User: The target is the acyl-CoA thioester hydrolase YbgC from Gammaproteobacteria.

Target sequence: MNIFEWPVRIYYEDTDAGGVVYHANYLRFFERARTEMLRNAGLNQQSFLEQGAGFVVRHMDIDFIKGARLDDLLTVKSWVTNVKKASMVFCQELVNPDGDVLCKTIVKVAYIDNTNMKPIAMPTTLTTELTSSEC

Starting minibinder sequence: GSIEDYDSEDVEKLVKLLDNGKVSIDIEGGPSEAFQLFISLYEKYRKLGFSYEEIKAHLVRKQPKASVYFEELPLYLRFNQ

Backbone model:
């Protein structure tokens, strides 16, 4: 299993009064990490937009375990499972330097034609790269 | 009147469902009880004339975890038009 890591610093903009991270922002940390994982595999959003396609979330489970606070330096750990022709599953954890898991999620995404929102096959180079990373 | 005047027992039910576990979001209208309840509440307040921002402020004040539903709501609406 090939785990991709991406750092997150918690800034004022991420928190509400009292310095606790606003719940919706965890989704943004995870989304950025997925974007960077795909970029690391040679894929970027500009390429998808030029093809009129993109990844969209179809299902998400989020488990809020321990609150993140202002100025925390955290890591999103990401890996993929169930890579299929038009879909895949991201597993992601937000961890602190002490090894505590603060939040975790399972995200099913589909590769979609942006004009009709219907699933379409990912490029073979993409599925090859992602399948190779699972090993 | 105020948005609170239109609250029903479904608001308290949503708050409790989100307190007790994982938050699940099914963009294509899947089986998540809490998300389906959220959608019905959102639609109710919209029909009563409250804006997205008014509804978001109201529900998130009662249950901060509901903010994740508002983050994904635009995508849900695109799939279920």
């Amino acid at each position: 299993m090939n785990i991709f890591e991406w750092p997150v610093r918690i800034y004022y903009e991420d928190t509400d009064a009292g310095g606790v991270v606003y719940h919706a922002n965890y989704l943004r940390f995870f989304e950025r990490a997925r974007t960077e994982m795909l970029r690391n595999a040679g894929l970027n959003q500009q390429s998808f937009l030029e093809q009129g396609a993109g990844f969209v979330v179809r299902h998400m489970d989020i488990d809020f375990i321990k609150g993140a606070r202002l100025d925390d330096l955290l890591t999103v750990k990401s890996w993929v499972t169930n890579v299929k022709k038009a879909s895949m599953v991201f597993c992601q954890e937000l961890v602190n330097p002490d090894g505590d898991v603060l939040c975790k999620t399972i995200v099913k995404v589909a590769y979609i034609d942006n004009t009709n929102m219907k699933p379409i096959a990912m490029p073979t180079t993409l599925t090859t790269e992602l399948t190779s990373s699972e090993c | 009147g105020s948005i609170e005047d239109y609250d029903s027992e479904d608001v308290e039910k949503l708050v409790k469902l989100l307190d007790n576990g994982k938050v699940s979001i099914d963009i294509e209208g899947g089986p998540s009880e809490a998300f389906q309840l959220f959608i019905s509440l959102y639609e109710k307040y919209r029909k009563l004339g409250f804006s997205y921002e008014e509804i978001k402020a109201h529900l998130v004040r009662k249950q901060p975890k509901a903010s994740v539903y508002f983050e994904e709501l635009p995508l849900y609406l695109r799939f279920n038009q």

Reply: All structures here are computed, and every effect on binding is a prediction drawn from them rather than a measurement.

User: What does F79I do? The binder's F79, in helix 4, rests against the target's V56 and M117.

Reply: Predicted binding is improved, and this variant becomes the working design. I79 only grazes M117, while the binder's K22 now forms a salt bridge with the target's D63. Some packing against the target's Y22 and L27 is lost. The contacts don't readily explain the gain, though they suggest an aromatic ring is unnecessary here.

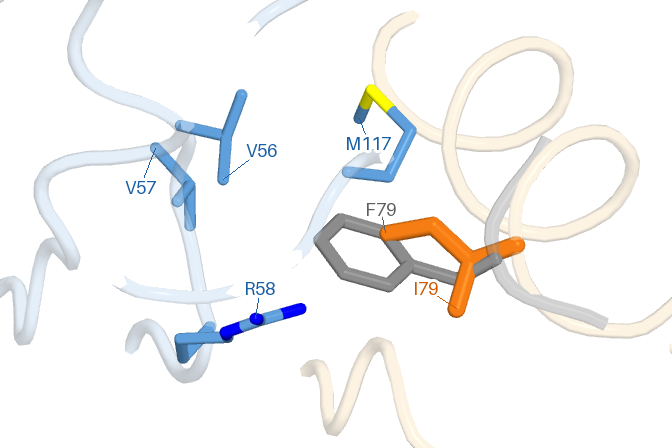
The binder's F79I near target V56 and M117, with the old side chain gray, the new one orange and target residues blue. Throughout, dashed lines are the polar contacts of just the one model drawn; a bond that most other predictions lack is treated as absent in the text.

User: How about E28Q with S67I? The binder's loop residue E28 forms a salt bridge with the target's R58. Its S67, in helix 4, touches target Y22 and hydrogen-bonds to the backbone of A24.

Reply: The modelled interface deteriorates sharply, so neither is kept. Q28 still meets R58, but through a neutral hydrogen bond. I67 lies against H23 and A24 without serine's bond. The binder also loses the K22 salt bridge and a backbone bond from G21 to target F64. Either replacement could be responsible.

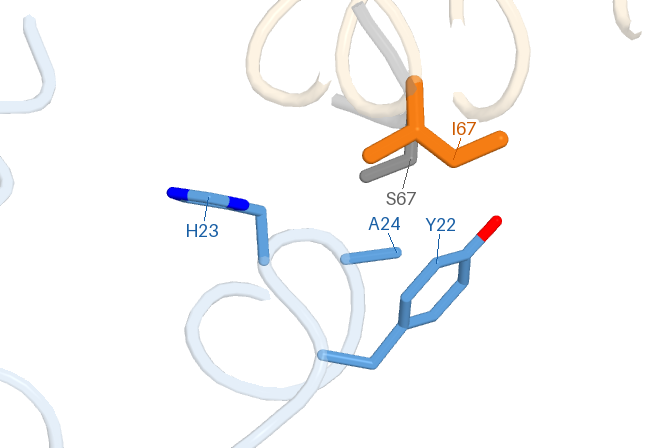
S67I beside target Y22, H23 and A24.

User: And K22D with V68N? The binder's K22, in strand 1, pairs with target D63, and its V68, in helix 4, nestles against target H23, L27, I62 and F64.

Reply: This variant is predicted to bind far more weakly and is dropped. It has no reliable modelled placement on the target. Aspartate would face a like charge, and asparagine would bring a polar amide into a mostly hydrophobic patch. Both are plausible liabilities, but their effects cannot be separated here.

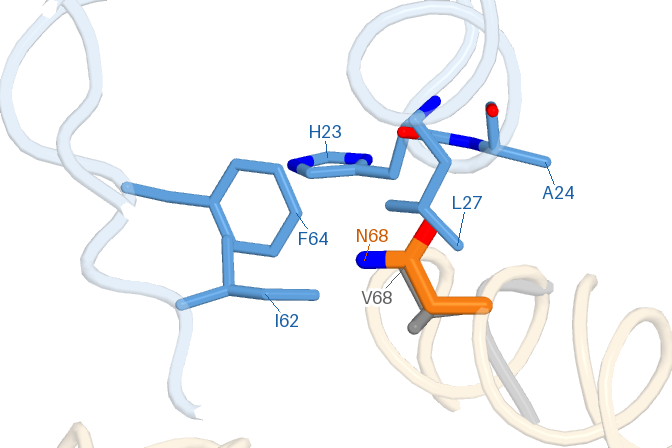
V68N laid onto the earlier design's pose, with target H23, L27, I62 and F64.

User: What happens with L75W? The binder's L75, further along helix 4, contacts the target's V56.

Reply: It is predicted to be strongly deleterious, so leucine stays. W75 touches target M117 instead of V56, and the binder's K22 loses its salt bridge. The large indole probably fits poorly in the space that leucine fills.

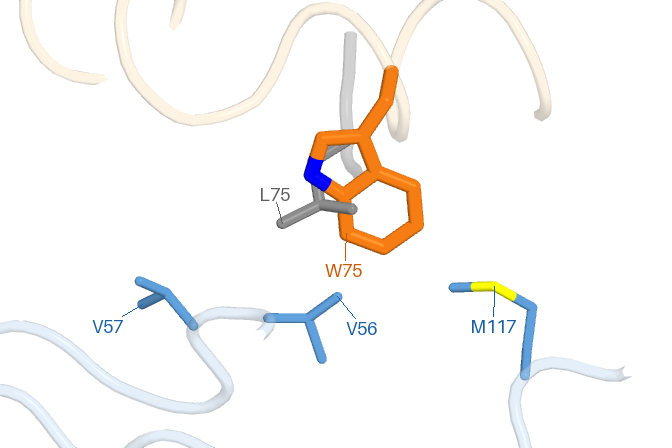
L75W with target V56, V57 and M117.

User: What about S24H together with S67Y? The binder's S24, in strand 1, hydrogen-bonds to target D61, while its S67 touches target Y22 and bonds to the A24 backbone.

Reply: Predicted binding is greatly reduced, and both serines remain. No convincing complex emerges. Rings in place of small side chains may crowd the interface and disrupt short hydrogen bonds, though neither replacement can be singled out.

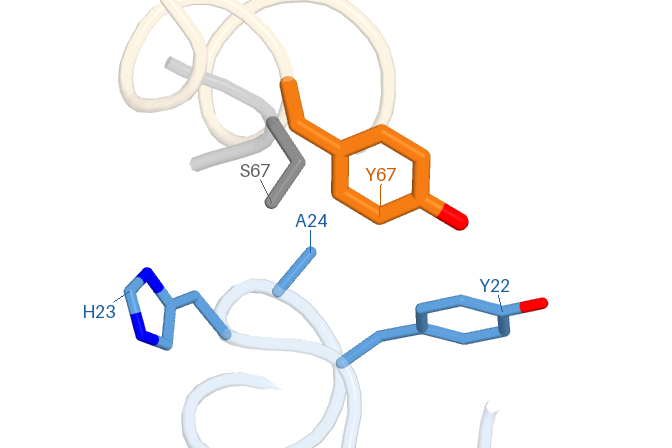
S67Y near target Y22, H23 and A24.

User: How does V23A fare? In strand 1, the binder's V23 pairs its backbone with target I62 and sets its side chain against I62 and F64.

Reply: The modelled interface deteriorates severely, and valine is retained. The variant's position on the target becomes uncertain. Alanine could make the same backbone bond, so the likely losses are hydrophobic packing and valine's preference for a strand conformation.

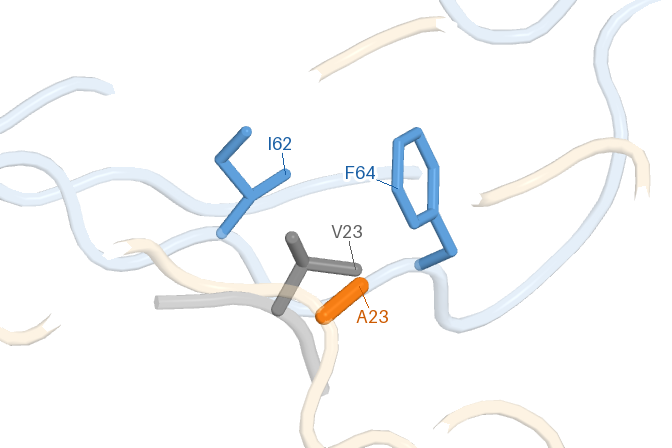
V23A superimposed on the earlier design's pose, beside target I62 and F64.

User: What does S67M do alone? It replaces the binder's serine that sits by target Y22 and bonds to the A24 backbone.

Reply: The variant is predicted to bind much more weakly and is set aside. M67 touches A24, but the hydrogen bond and the Y22 contact are gone, as is the binder's K22 salt bridge. This suggests the site needs a small side chain that can bond to the target's backbone.

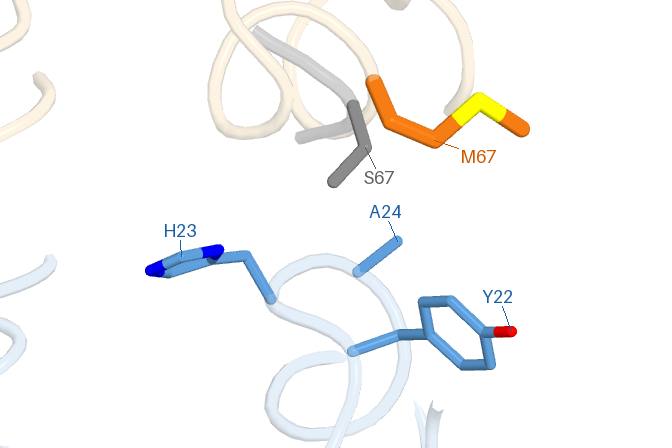
S67M alongside target Y22, H23 and A24.

User: And K65L with V68M, both in the binder's helix 4? K65 lies against target H23 and F64, and V68 against H23, L27, I62 and F64.

Reply: The modelled interface improves, and both replacements join F79I in the working design. L65 keeps lysine's partners, while M68 touches H23, L27 and I62. The binder gains packing from I25 to target I62, P64 to H23 and E71 to R28, although its V23 loses F64. Leucine may suit the rings better than a charged residue does, and flexible methionine may fill the neighbouring space better. The credit belongs to the pair.

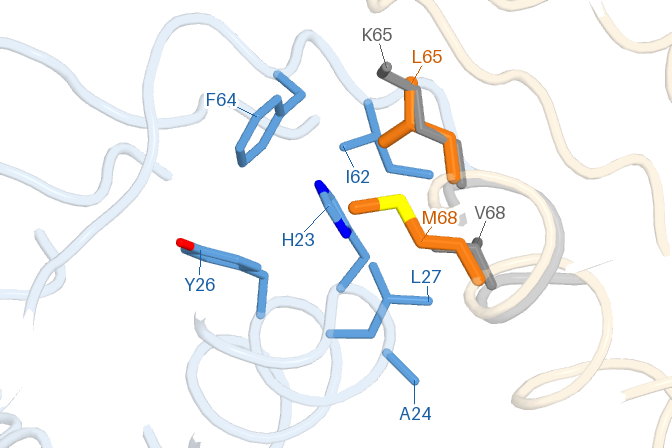
V68M and K65L among target H23, L27, I62 and F64.

User: What about D26Y with L65Q? The binder's D26, in strand 1, hydrogen-bonds to target H59, and its L65 leans on target H23 and F64.

Reply: Together they are predicted to be highly deleterious, and neither is adopted. The binder has no dependable docked position. Tyrosine may be unable to reproduce aspartate's bond, and glutamine may cover the rings less well, but their shares of the loss are unknown.

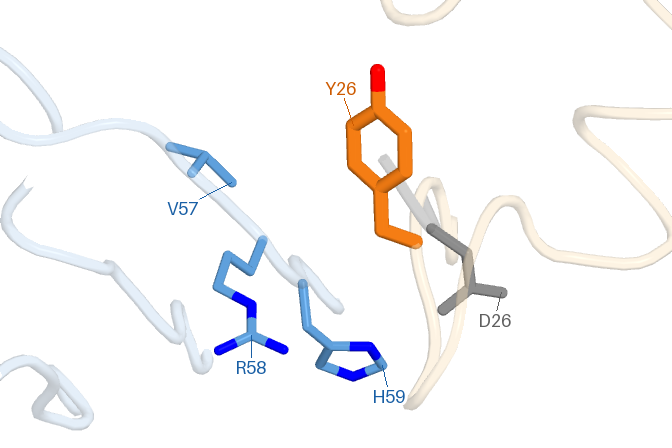
D26Y near target V57, R58 and H59.

User: How does I27W turn out? The binder's I27, in the loop after strand 1, touches target V57 and R58 and makes a backbone hydrogen bond with R58.

Reply: Predicted binding is reduced by a wide margin, so isoleucine stays. The complex can no longer be modelled with confidence. Tryptophan is probably too bulky to let the two backbones lie close enough to pair.

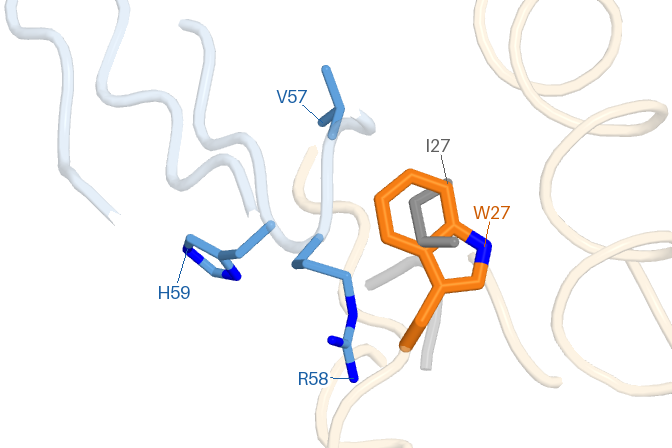
I27W beside target V57, R58 and H59.

User: And M68N? The binder's M68 is tucked against target H23, L27 and I62.

Reply: Much weaker binding is predicted, and the working design keeps methionine. As with the earlier variant carrying N68, no trustworthy binding arrangement appears. This time asparagine is the only replacement, which supports the inference that this patch needs a hydrophobic side chain.

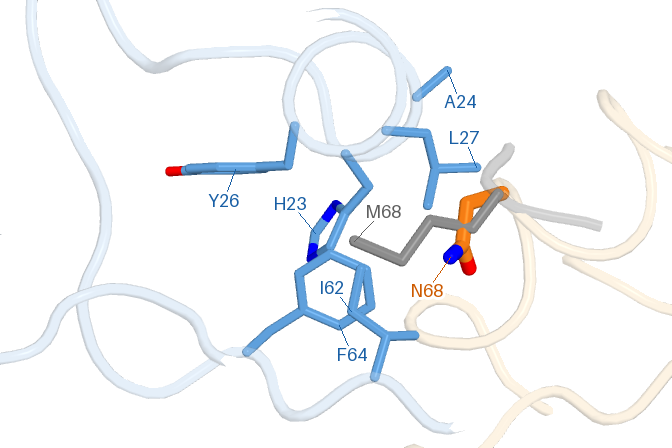
M68N amid target H23, L27, I62 and F64.

User: What does V60M do? The binder's V60, in helix 3, only brushes the target's Y22.

Reply: Predicted binding is reduced, and valine remains. M60 makes fuller contact with Y22, but the binder's P64 loses its contact with target H23. The longer side chain may nudge the start of helix 4 away, giving up more than it gains.

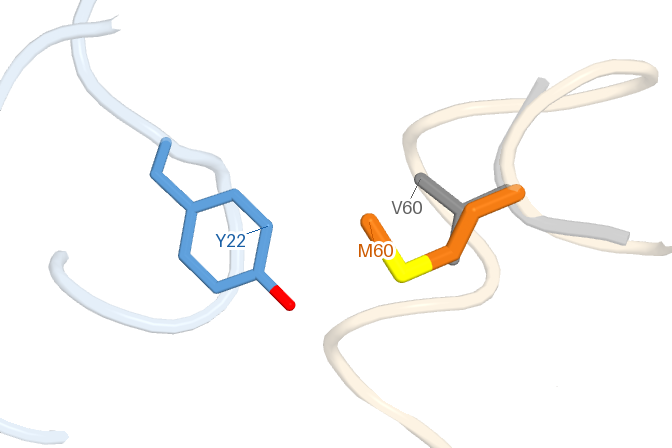
V60M next to target Y22.

User: What about K56E? The binder's K56, also in helix 3, has only a glancing contact with target Y22.

Reply: It is predicted to be neutral, so the working design stays as it is. E56 forms a hydrogen bond with Y22. A bond at the rim of the interface may add little because water can satisfy the same groups.

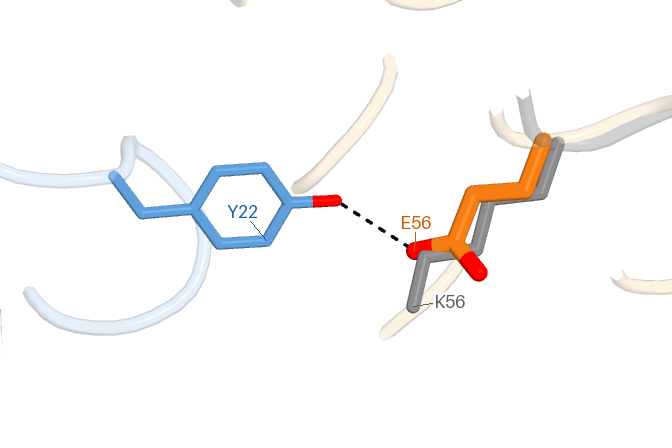
K56E close to target Y22.

User: How does S67L fare in the current working design? The binder's S67 still touches target Y22 and bonds to the A24 backbone.

Reply: The modelled interface deteriorates markedly, and serine is kept. L67 touches A24 without the hydrogen bond. Packing shifts elsewhere too: the binder's V23 and I25 lose target I62 and its P64 loses H23, despite new contacts with target A24, D63 and F64. Like the other bulky residues tried here, leucine probably prevents the close approach that serine allows.

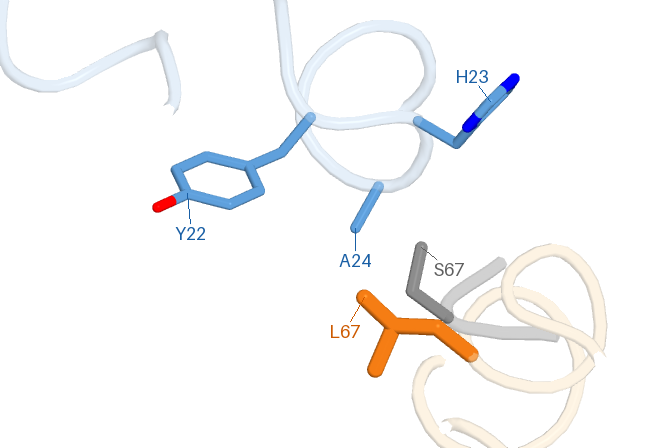
S67L with target Y22, H23 and A24.

User: And L65I? The binder's L65 contacts both H23 and F64 of the target.

Reply: Predicted binding is greatly reduced, so L65 stays. I65 touches H23 but not F64, and the binder's P64 also loses H23. Isoleucine branches closer to the backbone, which may limit its reach and suit the helix less well. Lysine also reaches both rings, so shape seems to matter beyond hydrophobicity.

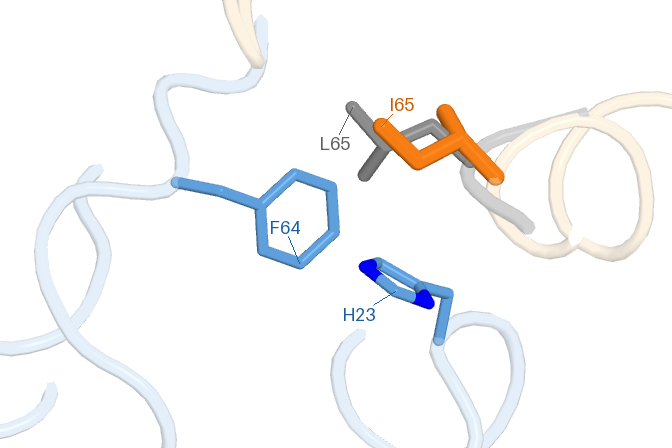
L65I near target H23 and F64.

User: What happens with I25S? In strand 1, the binder's I25 hydrogen-bonds through its backbone to target H59 and M60, and its side chain meets I62.

Reply: The replacement is predicted to be strongly deleterious and is not kept. The models give no credible placement for the binder. Serine retains the backbone groups, but probably leaves a hydrophobic gap and supports the strand less well.

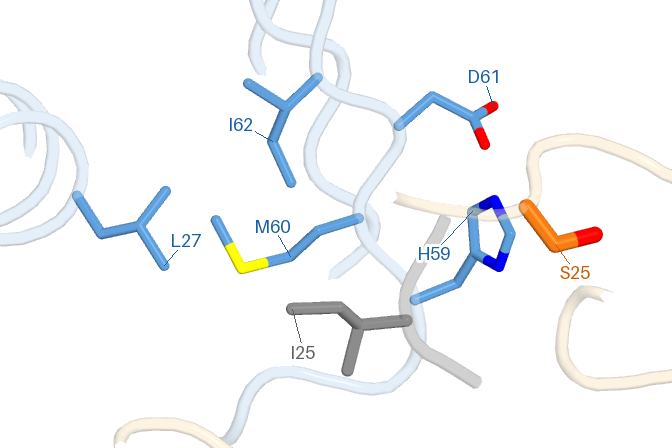
I25S laid onto the earlier design's pose, with target H59, M60 and I62.

User: Which design is best overall?

Reply: It is the working design with F79I, K65L and V68M. It has a confidently modelled interface and is predicted to bind far more tightly than the starting minibinder.

Final sequence: GSIEDYDSEDVEKLVKLLDNGKVSIDIEGGPSEAFQLFISLYEKYRKLGFSYEEIKAHLVRKQPLASMYFEELPLYLRINQ

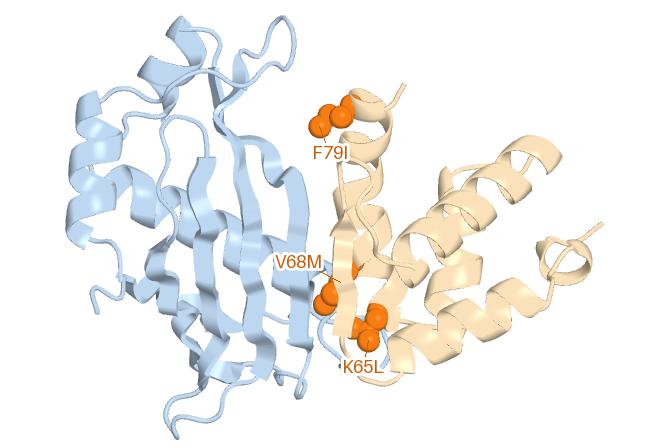
The whole final complex, with the target pale blue, the binder pale orange and side chains that differ from the start as orange spheres.

User: What does this target want from a binder?

Reply: The predictions favor a binder that pairs its backbone along the target's strand from R58 to F64, with branched hydrophobic side chains at binder positions 23, 25 and 27. The best design also matches binder K22 with target D63, S24 with D61, D26 with H59 and E28 with R58, although none of these is varied alone.

In the binder's helix 4, the predictions favor leucine at 65 against target H23 and F64, together with methionine at 68 against H23, L27 and I62. Position 67 appears to need a small hydrogen-bonding residue, serine, for the target's A24 backbone. Further along, binder E71 forms a salt bridge with target R28, L75 covers V56 and V57, and isoleucine is preferred to phenylalanine at 79.

On the binder, the predictions argue against bulk at 67, tryptophan at 27 or 75, small residues at 23 or 25, asparagine at 68 and isoleucine at 65. Added contacts from helix 3 to the target's Y22 bring no predicted benefit.